# Antibody substitutions against a helicase-associated domain

How does an antibody grip a helical surface where leucine and isoleucine side chains lie among charged and polar ones? It has to cover the greasy patches while giving partners to the polar groups it takes out of water. That is the problem posed by this site on a helicase-associated domain-containing protein from Bacteroidales.

Target sequence: MKNALRWQQNYDLLKAYIAEHHQLPDKKKVENRGLLNWWKYNKKLIKQGRLPHEQLLMLLQLNEMRTKSNGSLVDIASSEPSLT

Starting antibody Fv: VH: EVQLLESGGGLVQPGGSLRLSCAASGFTYSLSLDSWVRQAPGKGLEWVSSINTRGNLIYYADSVKGRFTISRDNSKNTLYLQMNSLRAEDTAVYYCARYPSGSSNYYYVFDVWGQGTTVTVSS VL: QAVLTQPASLSASPGASASLTCTLRSGINVGDYSIYWYQQKPGSPPQYLLRYYSDSDKQQGSGVPSRFSGSKDASANAGILLISGLQSEDEADYYCMIRDEILPVFGGGTKLTVL

The two are predicted to dock like this:
Amino acid sequence: MKNALRWQQNYDLLKAYIAEHHQLPDKKKVENRGLLNWWKYNKKLIKQGRLPHEQLLMLLQLNEMRTKSNGSLVDIASSEPSLT
Amino acid sequence: EVQLLESGGGLVQPGGSLRLSCAASGFTYSLSLDSWVRQAPGKGLEWVSSINTRGNLIYYADSVKGRFTISRDNSKNTLYLQMNSLRAEDTAVYYCARYPSGSSNYYYVFDVWGQGTTVTVSS
Amino acid sequence: QAVLTQPASLSASPGASASLTCTLRSGINVGDYSIYWYQQKPGSPPQYLLRYYSDSDKQQGSGVPSRFSGSKDASANAGILLISGLQSEDEADYYCMIRDEILPVFGGGTKLTVL
């Protein structure tokens, strides 16, 4: 439960960042290192097949937001994790 | 065990539309991610679209985005693929496939596949 | 270039072994990925065979005989499907898959002929 809450918090922060800047946090800025490292760690888990399925879908949604400047992914951004 | 059965394939002219259905049967607690995967004649497998159990996380391959719409009706255990503006390159056998649901040792495997339905787009 | 490359065909005799390769493109490393394998017989849908990440992190599909096994060749940047004790029913198309950039990506498939 604590790890799931922490995961959701990082997801929400990264989603807000990408919605505003339309790209991943810049690795050269110290304030961005935590979110960028969190993103990279989750991508490593996806490659290994270890990230929970609903979290995979949520990260796929975030990845789609990176290429948009007009915010057309609002309905995707309303997604919630499945705990089933 | 879960079984998937596709239907709705057929012959259609370019620019036409078809709606594919995938009926799930057998004992299941939930469907997690339901996907469409296609196979053009003599070609390999290509992922087309996926939808989660709630229906609120939807993703498409670039080749079909804007033309195809995935949906589901959980009361009927049925997955749909509405295909509009069909092109010759959409000719394929269309399979529905799923990931297993829940916390599991299923590492993103498509573990259940339907038998496929054939879509032919020809003028 | 294609993300995954598989030889189009391979032949082997009954009772022998076949080693099917799945080569990842330059720029990504097989050591980082789980490699998923599927078998497809003519007129049938694909069936899941196994996943291999490492000797301590792998999964055999339900009902898949132990003569099917996975490995990796790091020097070739390739996943390997080994089929030992080949039987006539092993004649099929074989596909590998990884998740690259989150999405599933399939190889082009290898047709295995058992002579």

Every structure and binding outcome here is a computed prediction, and none comes from an experiment. H: marks the heavy chain and L: the light chain, while target residues have no prefix. Numbering runs sequentially along each chain. Each trial is compared with the parent sequence, the best design up to that point.

## S to F at position L:34, L to Y at position L:103

Is there room for new rings in CDR-L1 and CDR-L3? The pair is predicted to impair binding. In the parent sequence, L:S34 hydrogen-bonds to the backbone of K47 and Q48, and L:L103 rests against L60. The variant cannot be placed reliably, so crowding is only a guess.

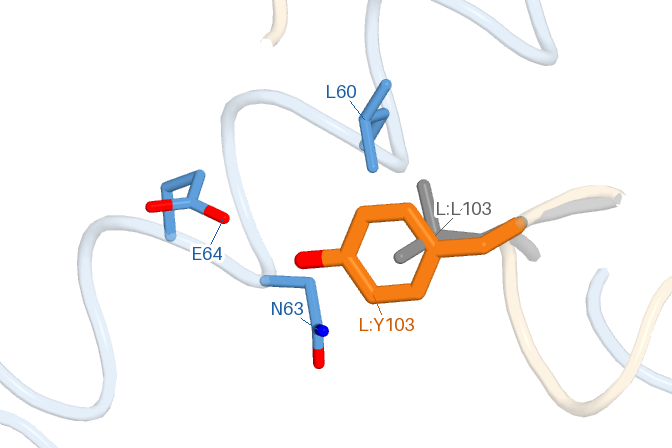
L to Y at position L:103 is overlaid on the parent pose near L60, N63 and E64, with the old side chain gray, the new one orange and target residues blue. In every panel, a dashed line is a polar contact in that particular model; only those that persist from model to model count as bonds in the text.

## G to Y at position H:102, Y to F at position L:53

What if CDR-H3 gains a ring while CDR-L2 loses a hydroxyl? The result is a predicted loss, with no dependable pose. H:G102 has no lasting target contact, but L:Y53 hydrogen-bonds to Q48, which a phenylalanine side chain cannot do. Either substitution could be responsible.

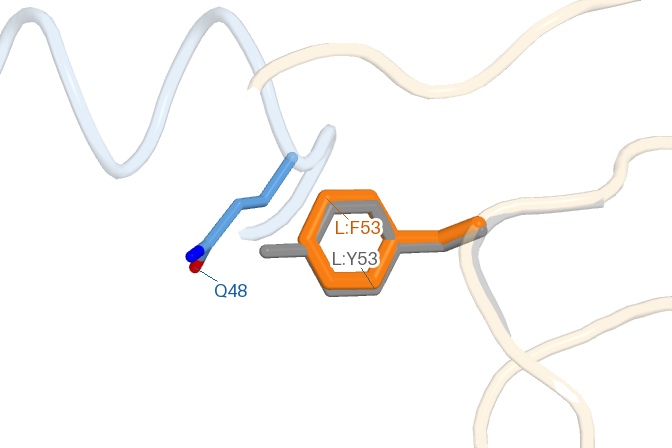
Y to F at position L:53 is overlaid on the parent pose beside Q48.

## Y to W at position L:33, S to D at position L:34

How do a larger ring and an acid fare together in CDR-L1? They are predicted to impair binding severely. The original residues hold K47 and Q48, and the variant finds no convincing placement. An acid may sit poorly beside backbone carbonyls, though tryptophan's bulk could also matter.

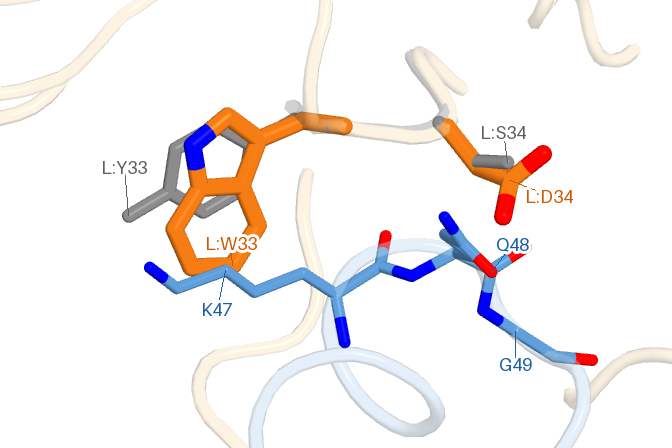
Y to W at position L:33 and S to D at position L:34 are overlaid on the parent pose near K47, Q48 and G49.

## L to N at position H:31, Y to L at position H:106

What comes of an amide in CDR-H1 and a leucine in CDR-H3? They are predicted to improve binding, and both enter the parent sequence. Neither old residue touches the target steadily, nor does the new H:L106, but the backbone of H:N31 now hydrogen-bonds to H53. The trial cannot separate their contributions.

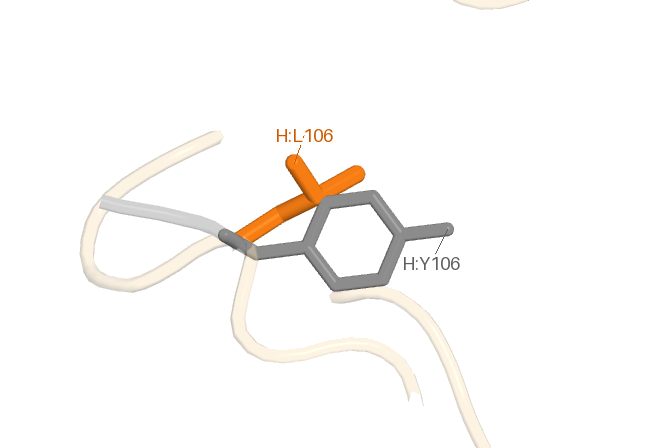
Y to L at position H:106 appears with no target residue close enough to draw.

## L to I at position H:33

Does moving a side-chain branch in CDR-H1 matter? Predicted binding is about the same, so the parent sequence stays. Isoleucine covers H53 and L57 as leucine does. The hydrogen bond from H:N31 disappears, suggesting that it is dispensable.

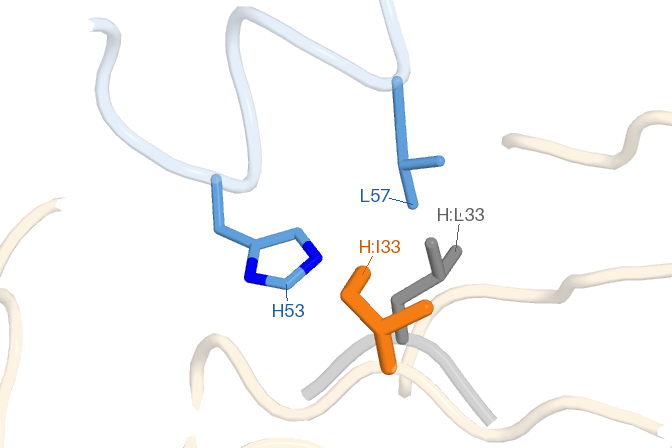
L to I at position H:33 is shown in the new pose with H53 and L57.

## L to T at position H:33

And a smaller, polar residue there? Predicted binding is again essentially unchanged, and leucine stays. Threonine trades the packing for a hydrogen bond to H53. The pose shifts, losing contacts that include the salt bridge from H:K65 to E64, so the new bond may offset losses elsewhere.

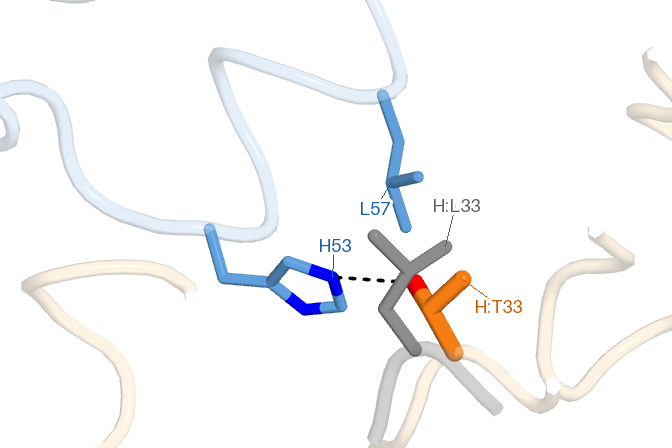
L to T at position H:33 is shown with H53 and L57.

## Y to R at position L:33

What does a positive charge do here in CDR-L1? It brings a predicted loss. Arginine still lies against K47, but the antibody shifts, and H:N52 and H:L57 leave the target's L57. A neutral ring plausibly suits the lysine's hydrocarbon stem better than another cation does.

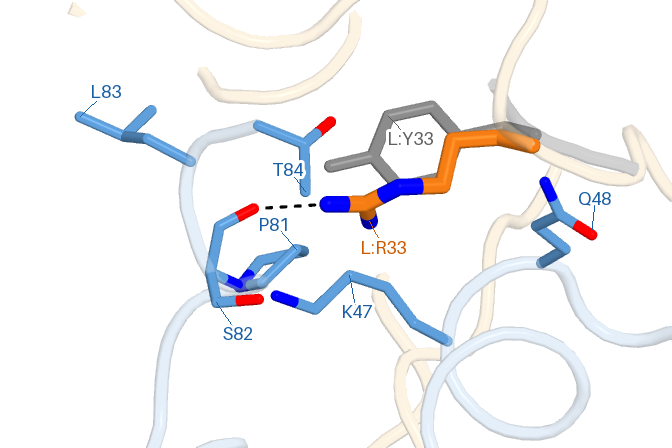
Y to R at position L:33 is shown in the new pose with K47, Q48 and P81 through T84.

## S to Q at position L:34

How does a longer polar side chain fare next door? It is predicted to improve binding and is carried forward. Glutamine keeps serine's hydrogen bonds to the K47 and Q48 backbone, along with its packing on Q48. The new contact is elsewhere, a backbone hydrogen bond between H:N105 and H53, so the benefit may be indirect.

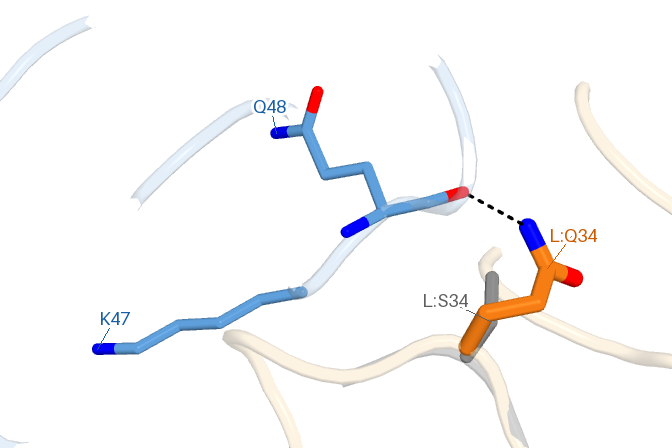
S to Q at position L:34 is shown in the new pose with K47 and Q48.

## S to Q at position H:32, Y to R at position L:33

What if glutamine in CDR-H1 accompanies arginine in CDR-L1? The predicted loss is large. H:Q32 only grazes H53 and L57, where serine has no steady contact, while L:R33 brings its charge close to K47. The pose moves, and H:Y59 and H:K65 release E64.

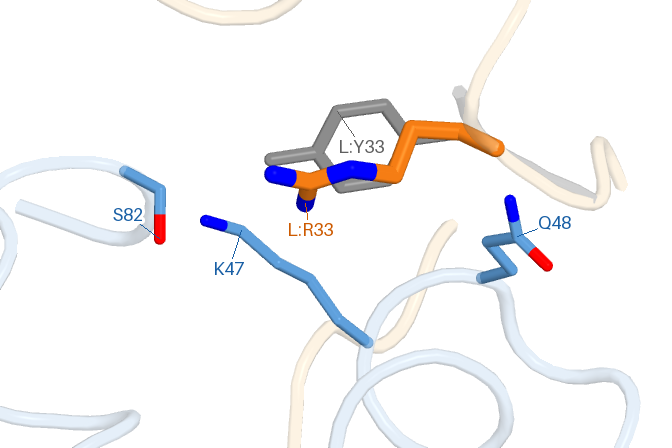
Y to R at position L:33 is shown in the new pose with K47, Q48 and S82.

## Y to R at position L:33, beside L:Q34

How does that arginine behave alone in the current parent sequence? It is predicted to impair binding sharply, so it needs no help from H:Q32 to do harm. Tyrosine's packing on K47 gives way to a glancing touch, and in the shifted pose H:Y59 loses L60 and E64.

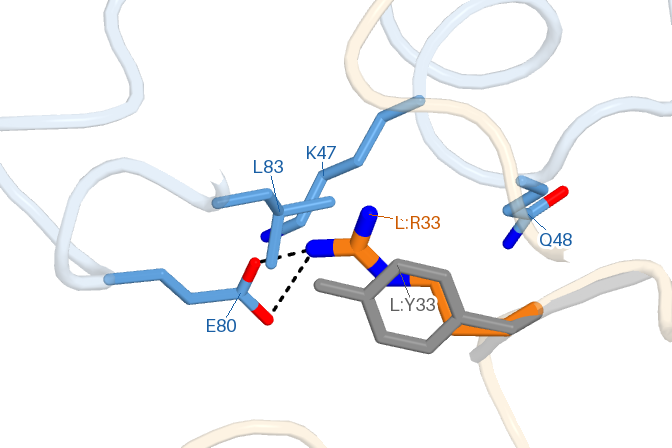
Y to R at position L:33 is shown in the new pose with K47, Q48, E80 and L83.

## G to R at position L:27, R to K at position L:99

What follows from adding a cation to CDR-L1 and exchanging one in CDR-L3? A large predicted loss follows. In the parent sequence, L:G27 makes no steady contact and L:R99 leans on I46. With no trustworthy pose for the variant, contacts cannot explain the result.

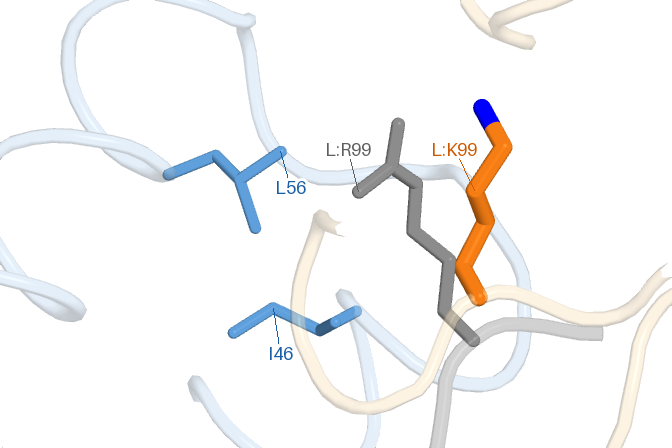
R to K at position L:99 is overlaid on the parent pose near I46 and L56.

## I to T at position L:28, R to Y at position L:99

What about threonine and tyrosine in those same loops? They give a predicted gain, and both join the parent sequence. Position L:28 has no steady contact before or after. L:Y99 takes over the packing on I46, H:N105 adds a hydrogen bond to H53, and L:I102 leaves L56. An uncharged ring may suit the greasy I46 better, but neither substitution is tested alone.

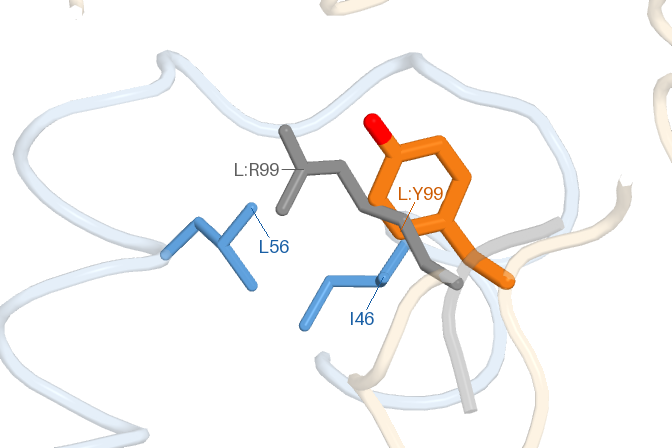
R to Y at position L:99 is shown with I46 and L56.

## L to D at position H:57, Y to V at position L:99

Do an acid in CDR-H2 and a smaller residue in CDR-L3 suit the site? Together they are predicted to impair binding. H:L57 spans E54, L57 and M58, whereas aspartate retains only L57 and adds a hydrogen bond to Q61. Valine still reaches I46. Reduced nonpolar coverage at either position is a possible cause.

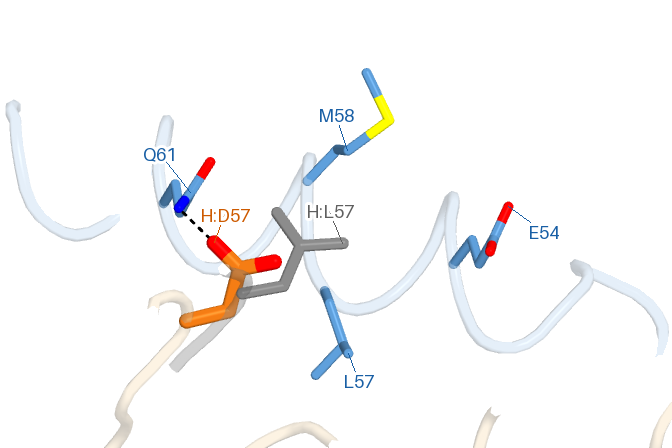
L to D at position H:57 is shown with E54, L57, M58 and Q61.

## Y to P at position H:99, Y to R at position L:33

What happens when proline in CDR-H3 is paired with the CDR-L1 arginine? The outcome is a steep predicted loss. Proline keeps tyrosine's contact with H53, but L:R33 again sits near the like charge of K47, and the shifted CDR-H2 loses E54. Arginine's earlier behavior makes it the likelier cause, without clearing proline.

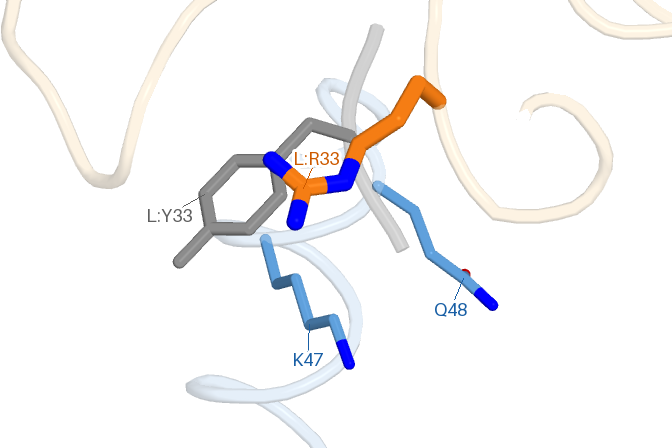
Y to R at position L:33 is shown with K47 and Q48.

## Q to S at position L:34, L to I at position L:103

What if serine returns to CDR-L1 and isoleucine enters CDR-L3? This is predicted to impair binding greatly. Serine keeps the local bonds, but H:N105 loses P52 and H53, echoing in reverse the earlier effect of glutamine. L:I103 also only brushes L60, where leucine packs, so both may contribute.

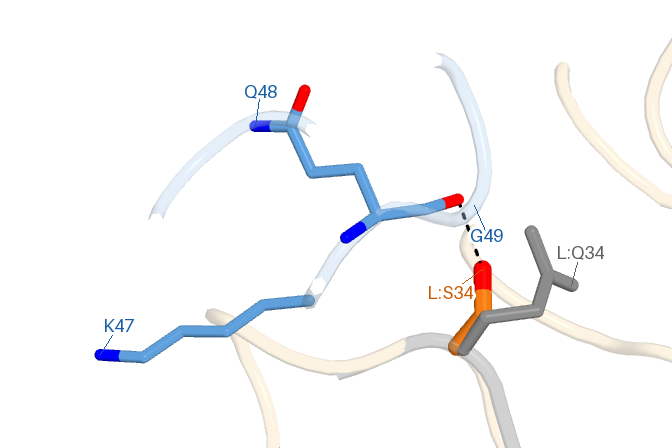
Q to S at position L:34 is shown with K47, Q48 and G49.

## Y to P at position L:33, D to I at position L:57

How do proline in CDR-L1 and isoleucine in CDR-L2 fare? They bring a heavy predicted loss and no reliable pose. The substitutions remove the ring that lies on K47 and the acid that pairs with R50, and either could be costly.

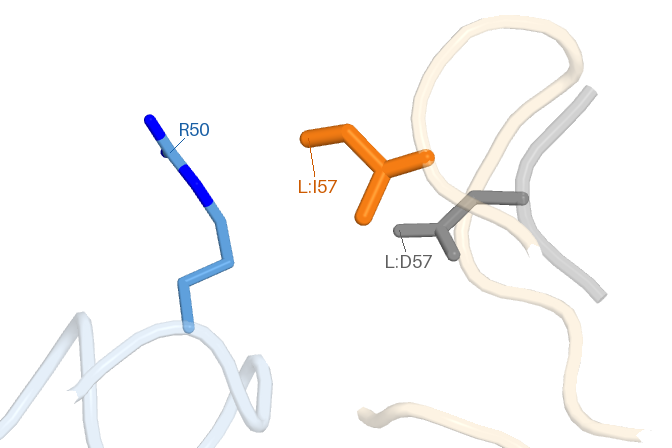
D to I at position L:57 is overlaid on the parent pose beside R50.

## N to M at position H:52, Y to R at position H:59

Do long, flexible side chains suit CDR-H2? These are predicted to impair binding. Methionine replaces a hydrogen bond to E54 with packing on H53 and E54. Arginine keeps tyrosine's neighbors, adding a salt bridge to E64 and a hydrogen bond to the L60 backbone. The contacts look favorable and do not readily explain the loss.

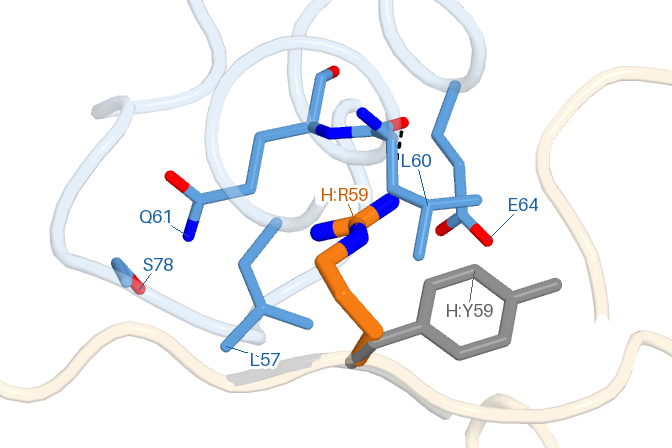
Y to R at position H:59 is shown in the new pose with L57, L60, Q61 and E64.

## S to V at position H:50, Y to S at position L:36

What results from enlarging a CDR-H2 residue and shrinking one in CDR-L1? The answer is a predicted loss. Valine settles against L57, which serine only skims, while L:S36 gives up tyrosine's faint touch on G49. H:N105 loses P52 and H53, hinting that the pair disturbs CDR-H3.

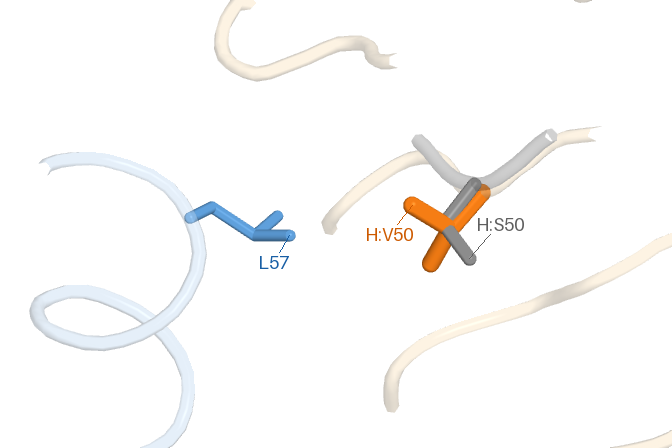
S to V at position H:50 is shown with L57.

## What this target wants from a binder

The best design overall comes from the twelfth trial: VH: EVQLLESGGGLVQPGGSLRLSCAASGFTYSNSLDSWVRQAPGKGLEWVSSINTRGNLIYYADSVKGRFTISRDNSKNTLYLQMNSLRAEDTAVYYCARYPSGSSNLYYVFDVWGQGTTVTVSS VL: QAVLTQPASLSASPGASASLTCTLRSGTNVGDYQIYWYQQKPGSPPQYLLRYYSDSDKQQGSGVPSRFSGSKDASANAGILLISGLQSEDEADYYCMIYDEILPVFGGGTKLTVL

It carries H:N31, H:L106, L:T28, L:Q34 and L:Y99. Its predicted gain over the start is large, and its interface is modelled with moderate confidence.

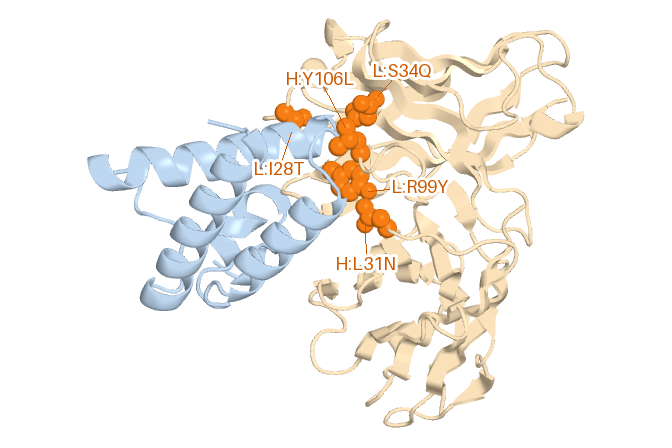
The final complex shows the target in pale blue and the binder in pale orange, with side chains that differ from the start as orange spheres.

The predictions most clearly favor tyrosine over arginine at L:33, against K47, and glutamine over serine at L:34, beside Q48, since single substitutions test both. They also favor a design with nonpolar surface over the target's greasy residues: L:Y99 and L:I102 on I46, L:L103 and H:Y59 on L60, and H:L57 on L57 and M58. Around these, the acids L:E101 and L:D57 pair with K43 and R50, while L:Y53 and H:N52 hydrogen-bond to Q48 and E54. H:N105 through H:Y108 follow the target from G49 to H53, combining packing with backbone hydrogen bonds. These wider preferences rest on paired substitutions or on modelled contacts alone.

Position H:33 tolerates leucine, isoleucine or threonine. Elsewhere, the predictions favor keeping positive charge away from K47, preserving the contact between CDR-H3 and H53, and not trusting a substitution merely because it adds contacts.